Target, an ABM domain-containing protein from Myxococcota (possibly a single domain of it): MANMVIAVYRPREGHEARLLEVVREHVPALRRLGLATARPPVVLRAKDGSLLEIFEWVSAEAVEKAHHHPEVQKLWARFEEVCEWTPLGALEEAKVPFSHFDLVEF

Starting nanobody (VHH): QVQLVESGGGLVQAGGSLRLSCAASGRISSTLLMGWFRQAQGKEREFVATITRSGGSTYYTNSVKGRFTISRDDATNTVYLQMNSLKPEDTAIYYCAALLFGGPLSAFKAEFVLYWGQGTQVTVSS

Predicted complex (target, then binder):
């Protein structure tokens, strides 16, 4: 069964543009590997510069496979260079019912 | 919901060994990573080790590498932490943890954890 997620990436200082590049490549790469569905991701920018990526894994098994896939490991290493994963609840936007984000287009 | 029950803690002399167990029950997802954190008195909960559902990937904090081994038994949904060559600085409450995470195991933090066990005390005397 498909698994929809929200990932939150807080860019390291000075790496905002690099983070955008990695995020642009993320779902397309997962899709090519058969790990993400054809549903387009939604990418949002929060006030603090964090990016939210809303995307769909093909299954829970696809997430397990990703942990062992060399190409995904390389992609995640690029994420680690430029950002930290953070909880959705750490965003100020998570404190209000009508949160506003900038839409990121690729 | 997932419930986590730890066992195996206790008092041990420096250089000794303990084996912690964590039995998971409830709705176990194939994406559910399991692992161990610990909290020494006056400190924040720190990551110790994690293992994927298949057991194919593990990751350890540097201070326990080579001394601790995480493993799992899928038939019983139980995760183990074999702790060898214990040191007084390993004294802490050890918490079983479960989380959903589609990223590198090295990025684990306590704030990502969805389910915590109640904890089991490990005390290493010198």
């Amino acid at each position: 069964m498909a698994n929809m997620v929200i990932a939150v990436y807080r860019p390291r200082e000075g790496h905002e543009a690099r983070l955008l590049e990695v995020v642009r490549e993320h779902v397309p790469a997962l899709r090519r590997l058969g790990l993400a569905t054809a549903r387009p991701p939604v990418v949002l920018r929060a006030k603090d510069g964090s990016l939210l990526e809303i995307f769909e894994w093909v299954s829970a098994e696809a997430v397990e496979k990703a942990h062992h896939h060399p190409e995904v490991q390389k992609l995640w290493a690029r994420f680690e260079e430029v950002c930290e994963w953070t909880p959705l609840g750490a965003l100020e936007e998570a404190k209000v019912p009508f949160s506003h984000f900038d839409l990121v287009e690729f | 919901q997932v419930q986590l029950v730890e066992s195996g803690g206790g008092l041990v002399q420096a250089g000794g060994s303990l084996r912690l167990s964590c039995a998971a029950s409830g709705r176990i997802s194939s994406t559910l990573l399991m692992g161990w954190f610990r909290q020494a008195q006056g400190k924040e909960r720190e990551f110790v080790a994690t293992i994927t559902r298949s057991g194919g990937s593990t990751y350890y904090t540097n201070s326990v590498k080579g001394r601790f081994t995480i493993s799992r038994d899928d038939a019983t949904n139980t995760v183990y932490l074999q702790m060898n060559s214990l040191k007084p600085e390993d004294t802490a409450i050890y918490y079983c943890a479960a989380l959903l995470f589609g990223g590198p195991l090295s990025a684990f933090k306590a704030e990502f954890v969805l389910y915590w066990g109640q904890g089991t005390q490990v005390t290493v005397s010198s």

The site spanned two helical stretches of the target, Ala60 to His68 and Gln73 to Glu80, together with strand residues including Trp57, Glu84 and Trp85 and the loop residue Pro87. It mixed aromatic rings with several acidic side chains. Numbering ran sequentially along each chain, with no antibody scheme. All structures and binding effects were computational predictions, and none was measured.

In the starting nanobody, CDR1 residues Thr31 and Leu33 lay against the target's Ala60 to His68 stretch, while CDR2 serines hydrogen-bonded to Glu64 and His68. CDR3 gathered Phe101, Pro104, Ala107 and Phe112 around target Trp85 and paired Lys109 with target Glu84. This design was the first lead, and each candidate was made from, and compared with, the current lead.

F101R+G103W, in CDR3, was expected to be a much weaker binder. Binder Phe101 had rested on target Trp85 and hydrogen-bonded through its backbone to His67, while Gly103 had just brushed target His67 and Trp76. The candidate could not be placed reliably on the target. Exchanging a ring for a charge, or adding bulk where there had been no side chain, may have disrupted the loop's fit.

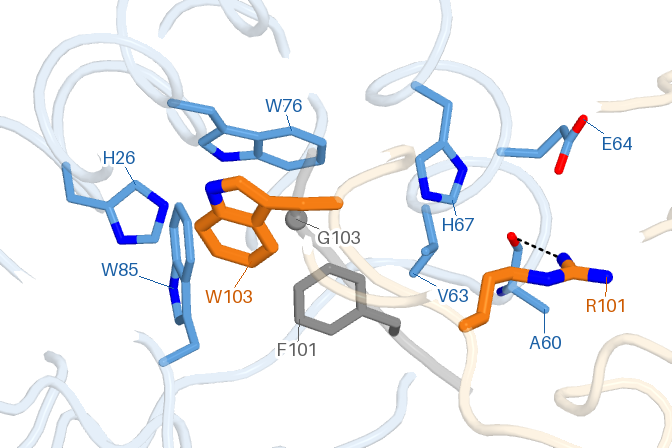
F101R+G103W near target His67, Trp76 and Trp85, with old side chains in gray, new ones in orange and target residues in blue. Each close-up shows one of several predicted models, with close polar atoms joined by dashes; some don't hold up in repeat predictions, and the text doesn't count them.

F101W alone was expected to leave affinity about unchanged. Tryptophan kept both the packing against target Trp85 and the backbone hydrogen bond to His67, so the position appeared to accept a larger ring without profiting from it. The starting design remained the lead.

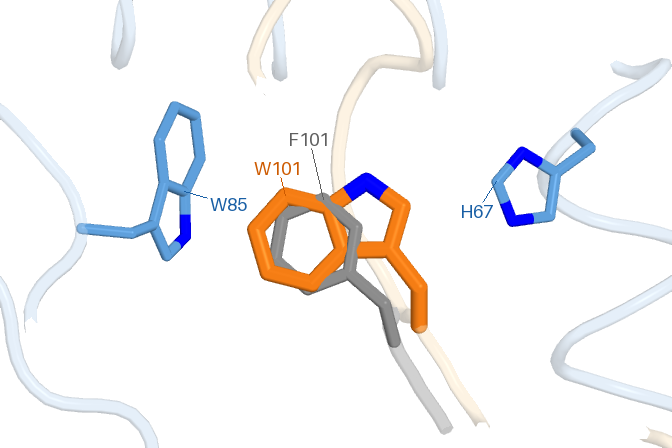
F101W beside target His67 and Trp85.

The predicted effect of T31S+R53W+L105P was negative. In CDR1, Thr31 had contacted target Ala60 and Val63, whereas serine, a methyl group smaller, only grazed Ala60. Binder Trp53 stayed as marginal to target Glu64 as arginine had been, and Pro105 lost a faint contact with target His67. Lost CDR1 packing or a constrained CDR3 backbone could have outweighed the packing gained elsewhere on target Glu64 and Thr86.

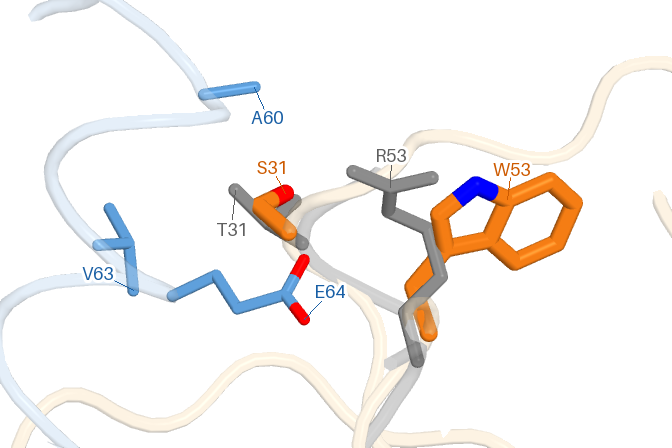
T31S and R53W with target Ala60, Val63 and Glu64.

T52D+R53V+G102S was expected to reduce affinity. In CDR2, Thr52 had leaned on target His67 and His68, and aspartate instead put a negative charge near Glu64. Binder Val53 remained peripheral. In CDR3, Ser102 gained a hydrogen bond and packing with target Trp57, but Ser106 lost its bond to target Glu80. Charge repulsion at position 52 was a plausible cost, although the replacements were not separated.

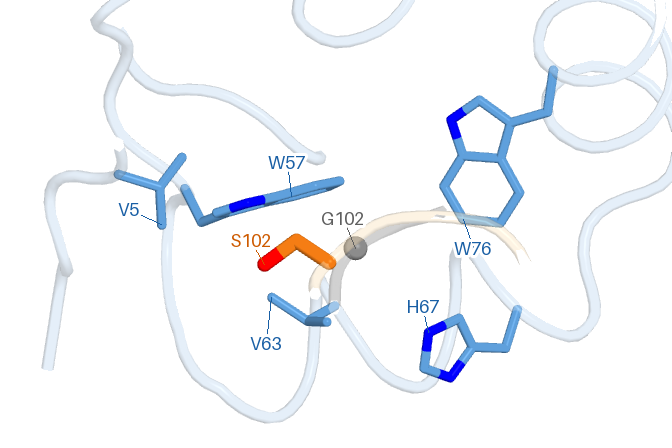
G102S among target Trp57, Val63, His67 and Trp76.

For L33Y+F101S+G103I, the predicted effect was strongly negative. No dependable binding arrangement emerged. The candidate enlarged Leu33, which had sat against target His67, removed the ring that met target Trp85, and put a branched side chain on Gly103. Any of these might have unseated the nanobody.

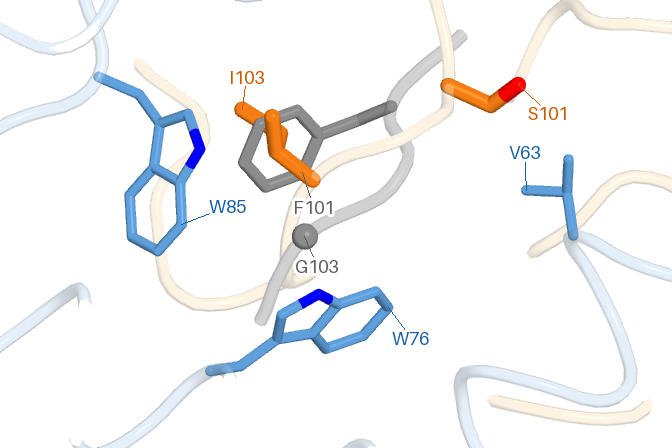
F101S and G103I near target Val63, Trp76 and Trp85.

G102D was expected to enhance affinity, and this candidate became the current lead. The CDR3 glycine had only skimmed target Trp57, Val63, His67 and Trp76. Aspartate hydrogen-bonded to Trp57 and packed against both Trp57 and Val63, and binder Ser54 gained packing on target Glu64. The short side chain probably filled unused space while offering an acceptor to the indole NH, which would explain how an acid could suit this part of an acidic site.

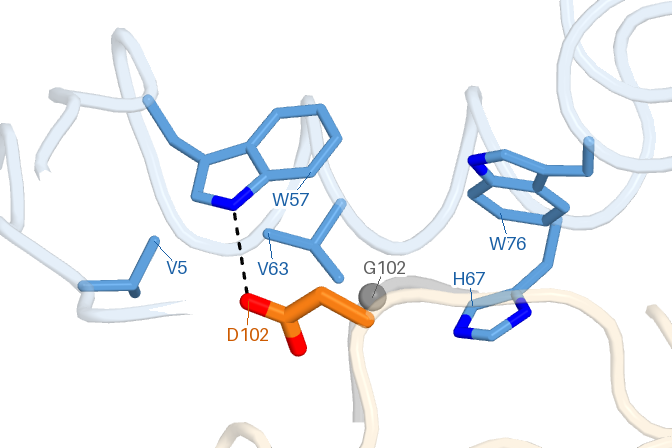
G102D with target Val5, Trp57, Val63, His67 and Trp76.

The K109Y candidate was expected to be a weaker binder. Lys109 in CDR3 had formed a salt bridge with Glu84 on a target strand, and tyrosine found no lasting contact in its place. Losing the charge pair was the simplest explanation.

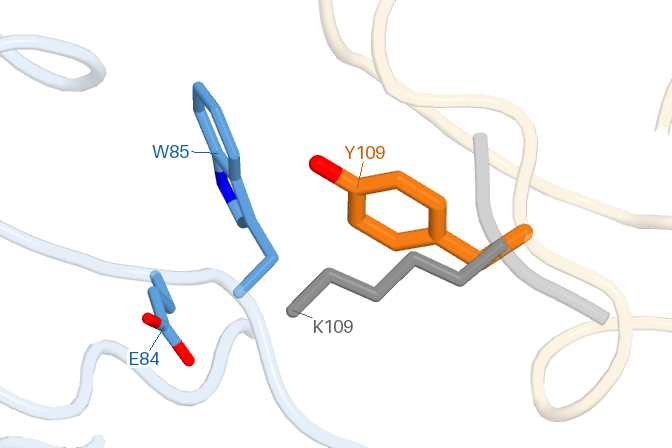
K109Y beside target Glu84 and Trp85.

D102N+P104L+F112Y was expected to reduce affinity sharply. All three CDR3 positions had been engaged: Asp102 with target Trp57 and Val63, Pro104 with Trp76, Glu80 and Trp85, and Phe112 with Trp85 and Pro87. The modelled complex was too uncertain to show new contacts. Losing the compact, rigid proline was one possible cause, but the two milder replacements could not be cleared.

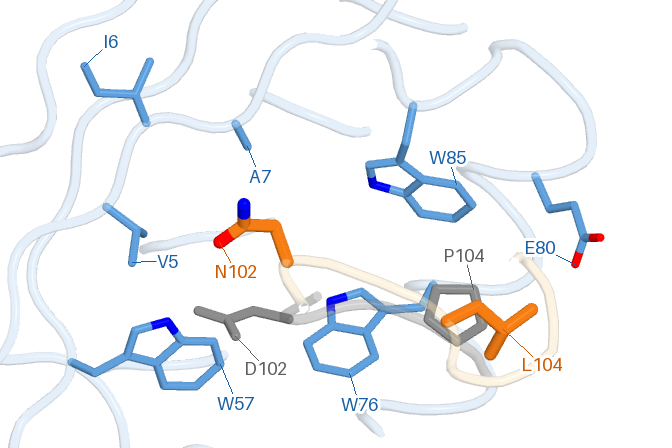
D102N and P104L with target Trp57, Trp76, Glu80 and Trp85.

The predicted effect of S54E was roughly neutral, and it was not kept. In CDR2, Ser54 had hydrogen-bonded to target Glu64. Glutamate preserved the packing on that residue but lost the bond and approached the like charge of target Glu61. The contacts did not explain why this was tolerated.

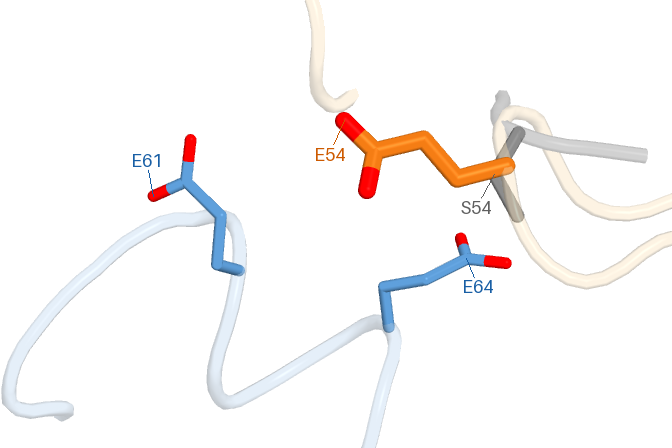
S54E near target Glu61 and Glu64.

T52H+F101W was expected to be a stronger binder, and both replacements joined G102D in the current lead. Binder Thr52 had by then been hydrogen-bonding to target Glu64 and resting on His67. Histidine packed against both and bonded to His67, while Trp101 reproduced the phenylalanine's contacts. Nearby packing shifted, with binder Leu33 meeting target His67 and Ser54 meeting target Ala60 and Glu61, and the bond from Ser106 to target Glu80 was lost. Since F101W had been neutral earlier, the polar ring at 52 seemed the likelier contributor, though it was never tried alone.

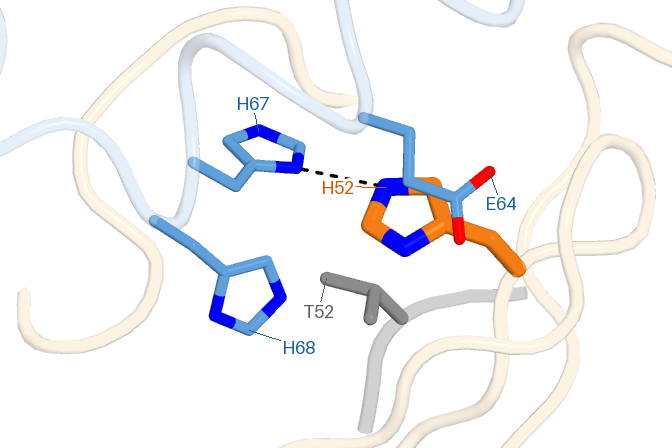
T52H with target Glu64, His67 and His68.

S106R was expected to make little difference to affinity and was not adopted. Where the CDR3 serine had scarcely reached target Glu80, arginine packed against it, formed a salt bridge with it and hydrogen-bonded to Gln73. Binder Ala107 also gained contact with target Trp85. However, binder Ser57 lost its hydrogen bond to target His68, which may have offset the gains, as may the cost of stripping water from charged groups.

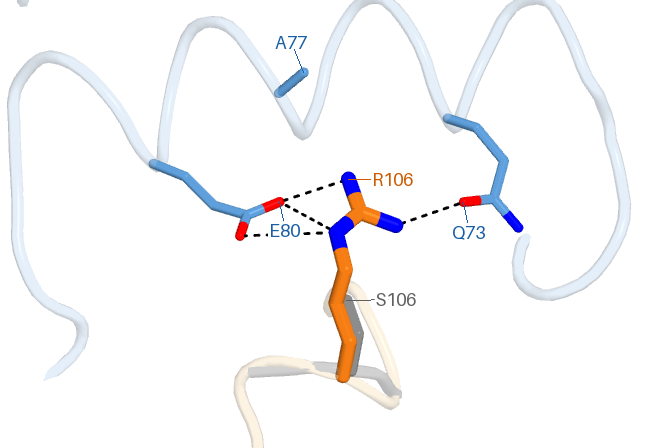
S106R beside target Gln73, Ala77 and Glu80.

T31L+S57T+D102W had a large negative predicted effect. Binder Leu31 made fuller contact with target Asn3, Ala60 and Val63, but Thr57 held only target His68, giving up serine's hydrogen bonds to Glu64. Trp102 lay against target Val5, Trp57 and Val63 without aspartate's bond to Trp57, and binder Leu33 left target His67. Extra hydrophobic contact apparently could not make up for specific polar interactions.

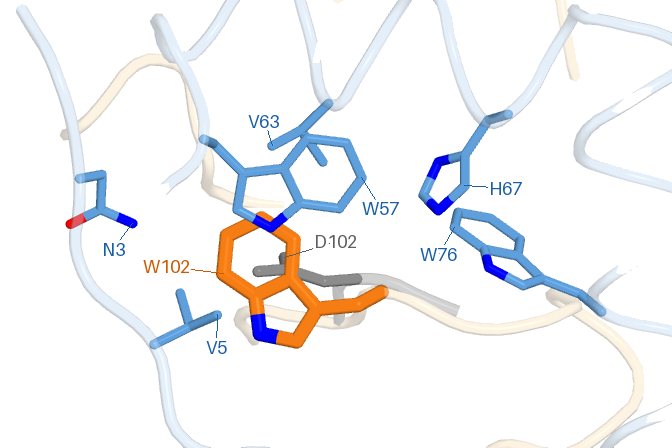
D102W among target Val5, Trp57, Val63 and Trp76.

P104W+L105N+F112V was expected to be a far weaker binder. In the lead, Pro104 had nestled among target Trp76, Glu80 and Trp85, with Leu105 on target His67 and Phe112 on target Pro87. The candidate had no trustworthy placement. Making one of these CDR3 residues bulkier, one polar and one smaller probably spoiled their combined fit.

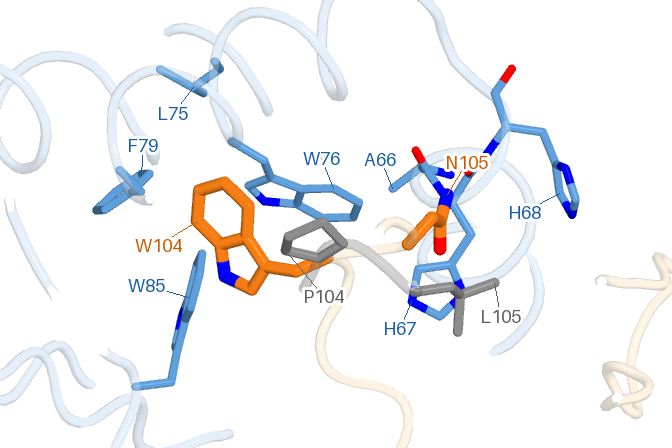
P104W and L105N, laid onto the earlier design's pose, near target His67, Trp76, Phe79 and Trp85.

With G56R+S106R, expected affinity stayed about level, so the lead was retained. Arg106 again reached target Gln73 and Glu80. In CDR2, Arg56 made no stable contact, the backbone bonds from positions 55 and 56 to target Glu64 disappeared, and Ser54 lost packing on target Ala60 and Glu61. Gains in one loop may have balanced losses in the other.

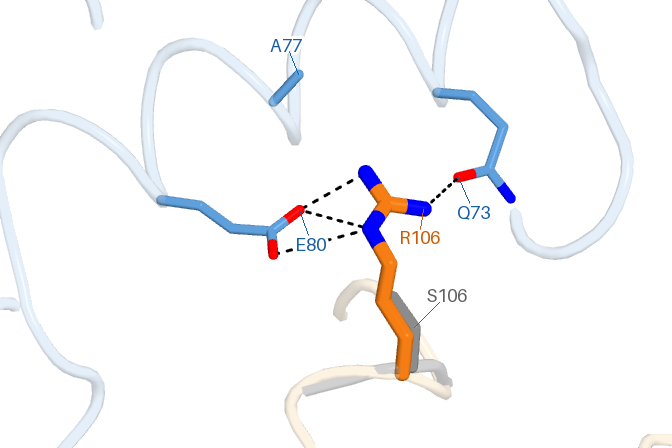
S106R with target Gln73, Ala77 and Glu80.

S54A+G103D+K109F was expected to reduce affinity greatly. The replacements removed the hydroxyl that bonded to target Glu64 and the charge that paired with Glu84. They also added a side chain to Gly103, whose backbone had bonded to target His67. The resulting pose was unreliable, so the damage could not be apportioned, although K109Y had already suggested a cost for losing the lysine.

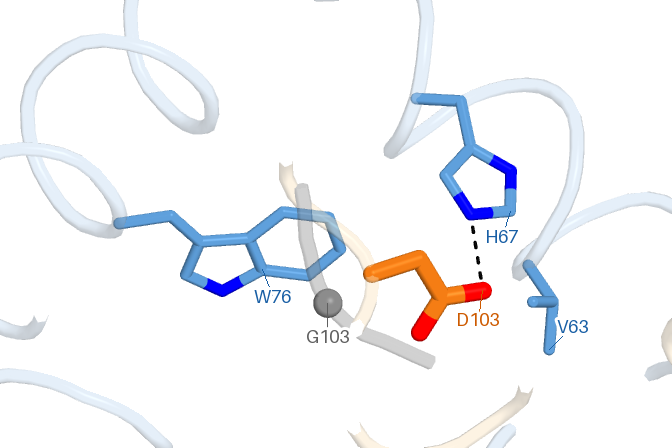
G103D near target Val63, His67 and Trp76.

On its own, P104W had a strongly negative predicted effect. Tryptophan still touched target Trp76 and Trp85 but traded Glu80 for Gln73. Binder Ala107 gained contact with target Trp85, while Leu33 lost target His67. The contacts alone hardly explained so large a drop, which suggested that proline mattered for its compact shape or its restraint of the CDR3 backbone.

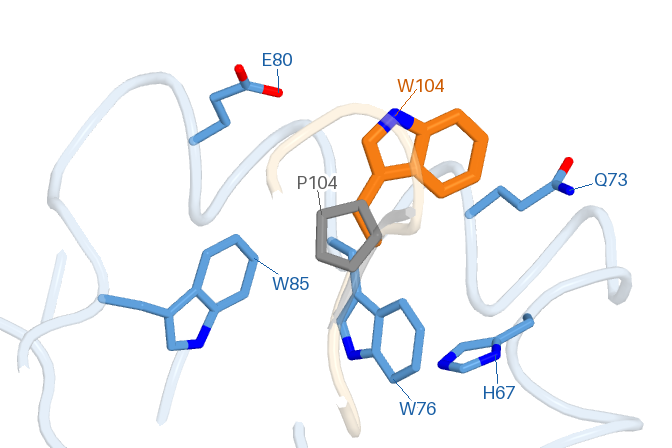
P104W among target Gln73, Trp76, Glu80 and Trp85.

L99F+S106R+F108L was expected to enhance affinity, and all three replacements entered the current lead. Arg106 turned serine's slight contact with target Glu80 into a salt bridge and bonded to Gln73. Binder Ala107 met target Trp85, while Leu33 and Ser54 lost packing on target His67 and Ala60, respectively. Positions 99 and 108 had no persistent target contact before or after. Because S106R alone had been neutral, one or both may have helped indirectly by shaping CDR3, but the contacts did not show how.

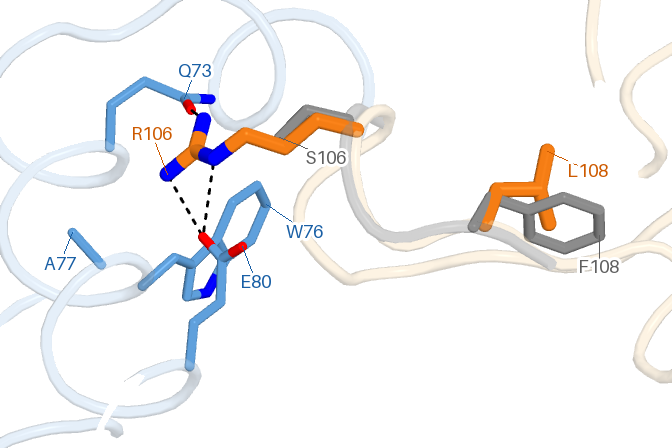
S106R and F108L with target Gln73, Trp76, Ala77 and Glu80.

The G55S+P104A+L105T candidate was expected to be a much weaker binder. Gly55 had supplied a backbone hydrogen bond to target Glu64, Pro104 had fitted against target Trp76, Glu80 and Trp85, and Leu105 had covered target His67. No convincing complex was obtained. The result agreed with the other replacements of Pro104, although the accompanying changes could have contributed.

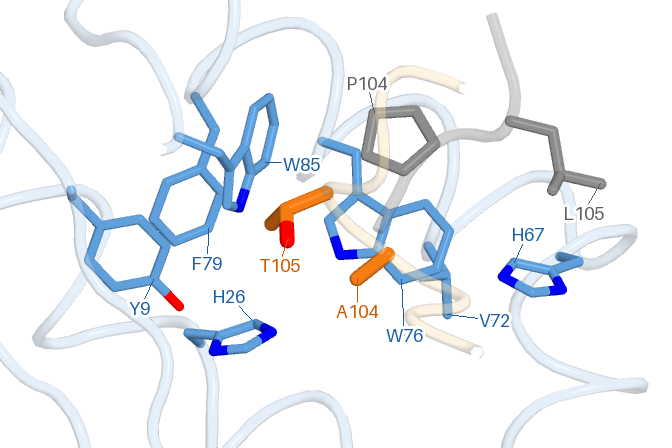
P104A and L105T, laid onto the earlier design's pose, near target His67, Trp76, Phe79 and Trp85.

The best design overall carried T52H+L99F+F101W+G102D+S106R+F108L. It was expected to be a far stronger binder than the starting nanobody, and its interface was predicted with confidence.

Final nanobody: QVQLVESGGGLVQAGGSLRLSCAASGRISSTLLMGWFRQAQGKEREFVATIHRSGGSTYYTNSVKGRFTISRDDATNTVYLQMNSLKPEDTAIYYCAAFLWDGPLRALKAEFVLYWGQGTQVTVSS

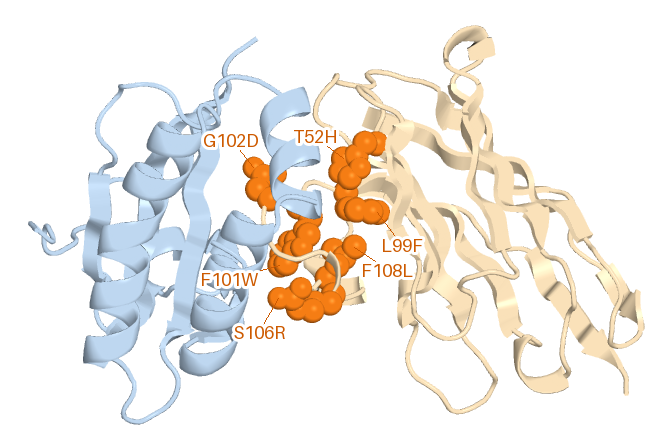
The whole final complex, with the target in pale blue, the binder in pale orange and side chains that differ from the start as orange spheres.

Against this target, the predictions favored a CDR3 fitted closely to the aromatic residues. That meant phenylalanine or tryptophan at binder position 101 against target Trp85, aspartate at 102 bonded to Trp57, glycine at 103 beside His67, and proline at 104 against Trp76 and Trp85. Single replacements supported Asp102 and Pro104 most directly, whereas Gly103 was only changed in combination, as were the hydrophobic Leu105 and Phe112. In CDR2, the favored design had histidine at 52 and small residues from 54 to 57, hydrogen-bonding to target Glu64, His67 and His68.

The predictions also preferred lysine to tyrosine at 109, although its salt bridge to target Glu84 was not among the final contacts. Arginine at 106 complemented target Glu80 but came with a predicted gain only alongside Phe99 and Leu108. The clearest change to avoid was replacing Pro104. Candidates that added a side chain at 103, removed the ring at 101, or placed tryptophan at 102 or aspartate at 52 were also disfavored, though each carried other replacements too.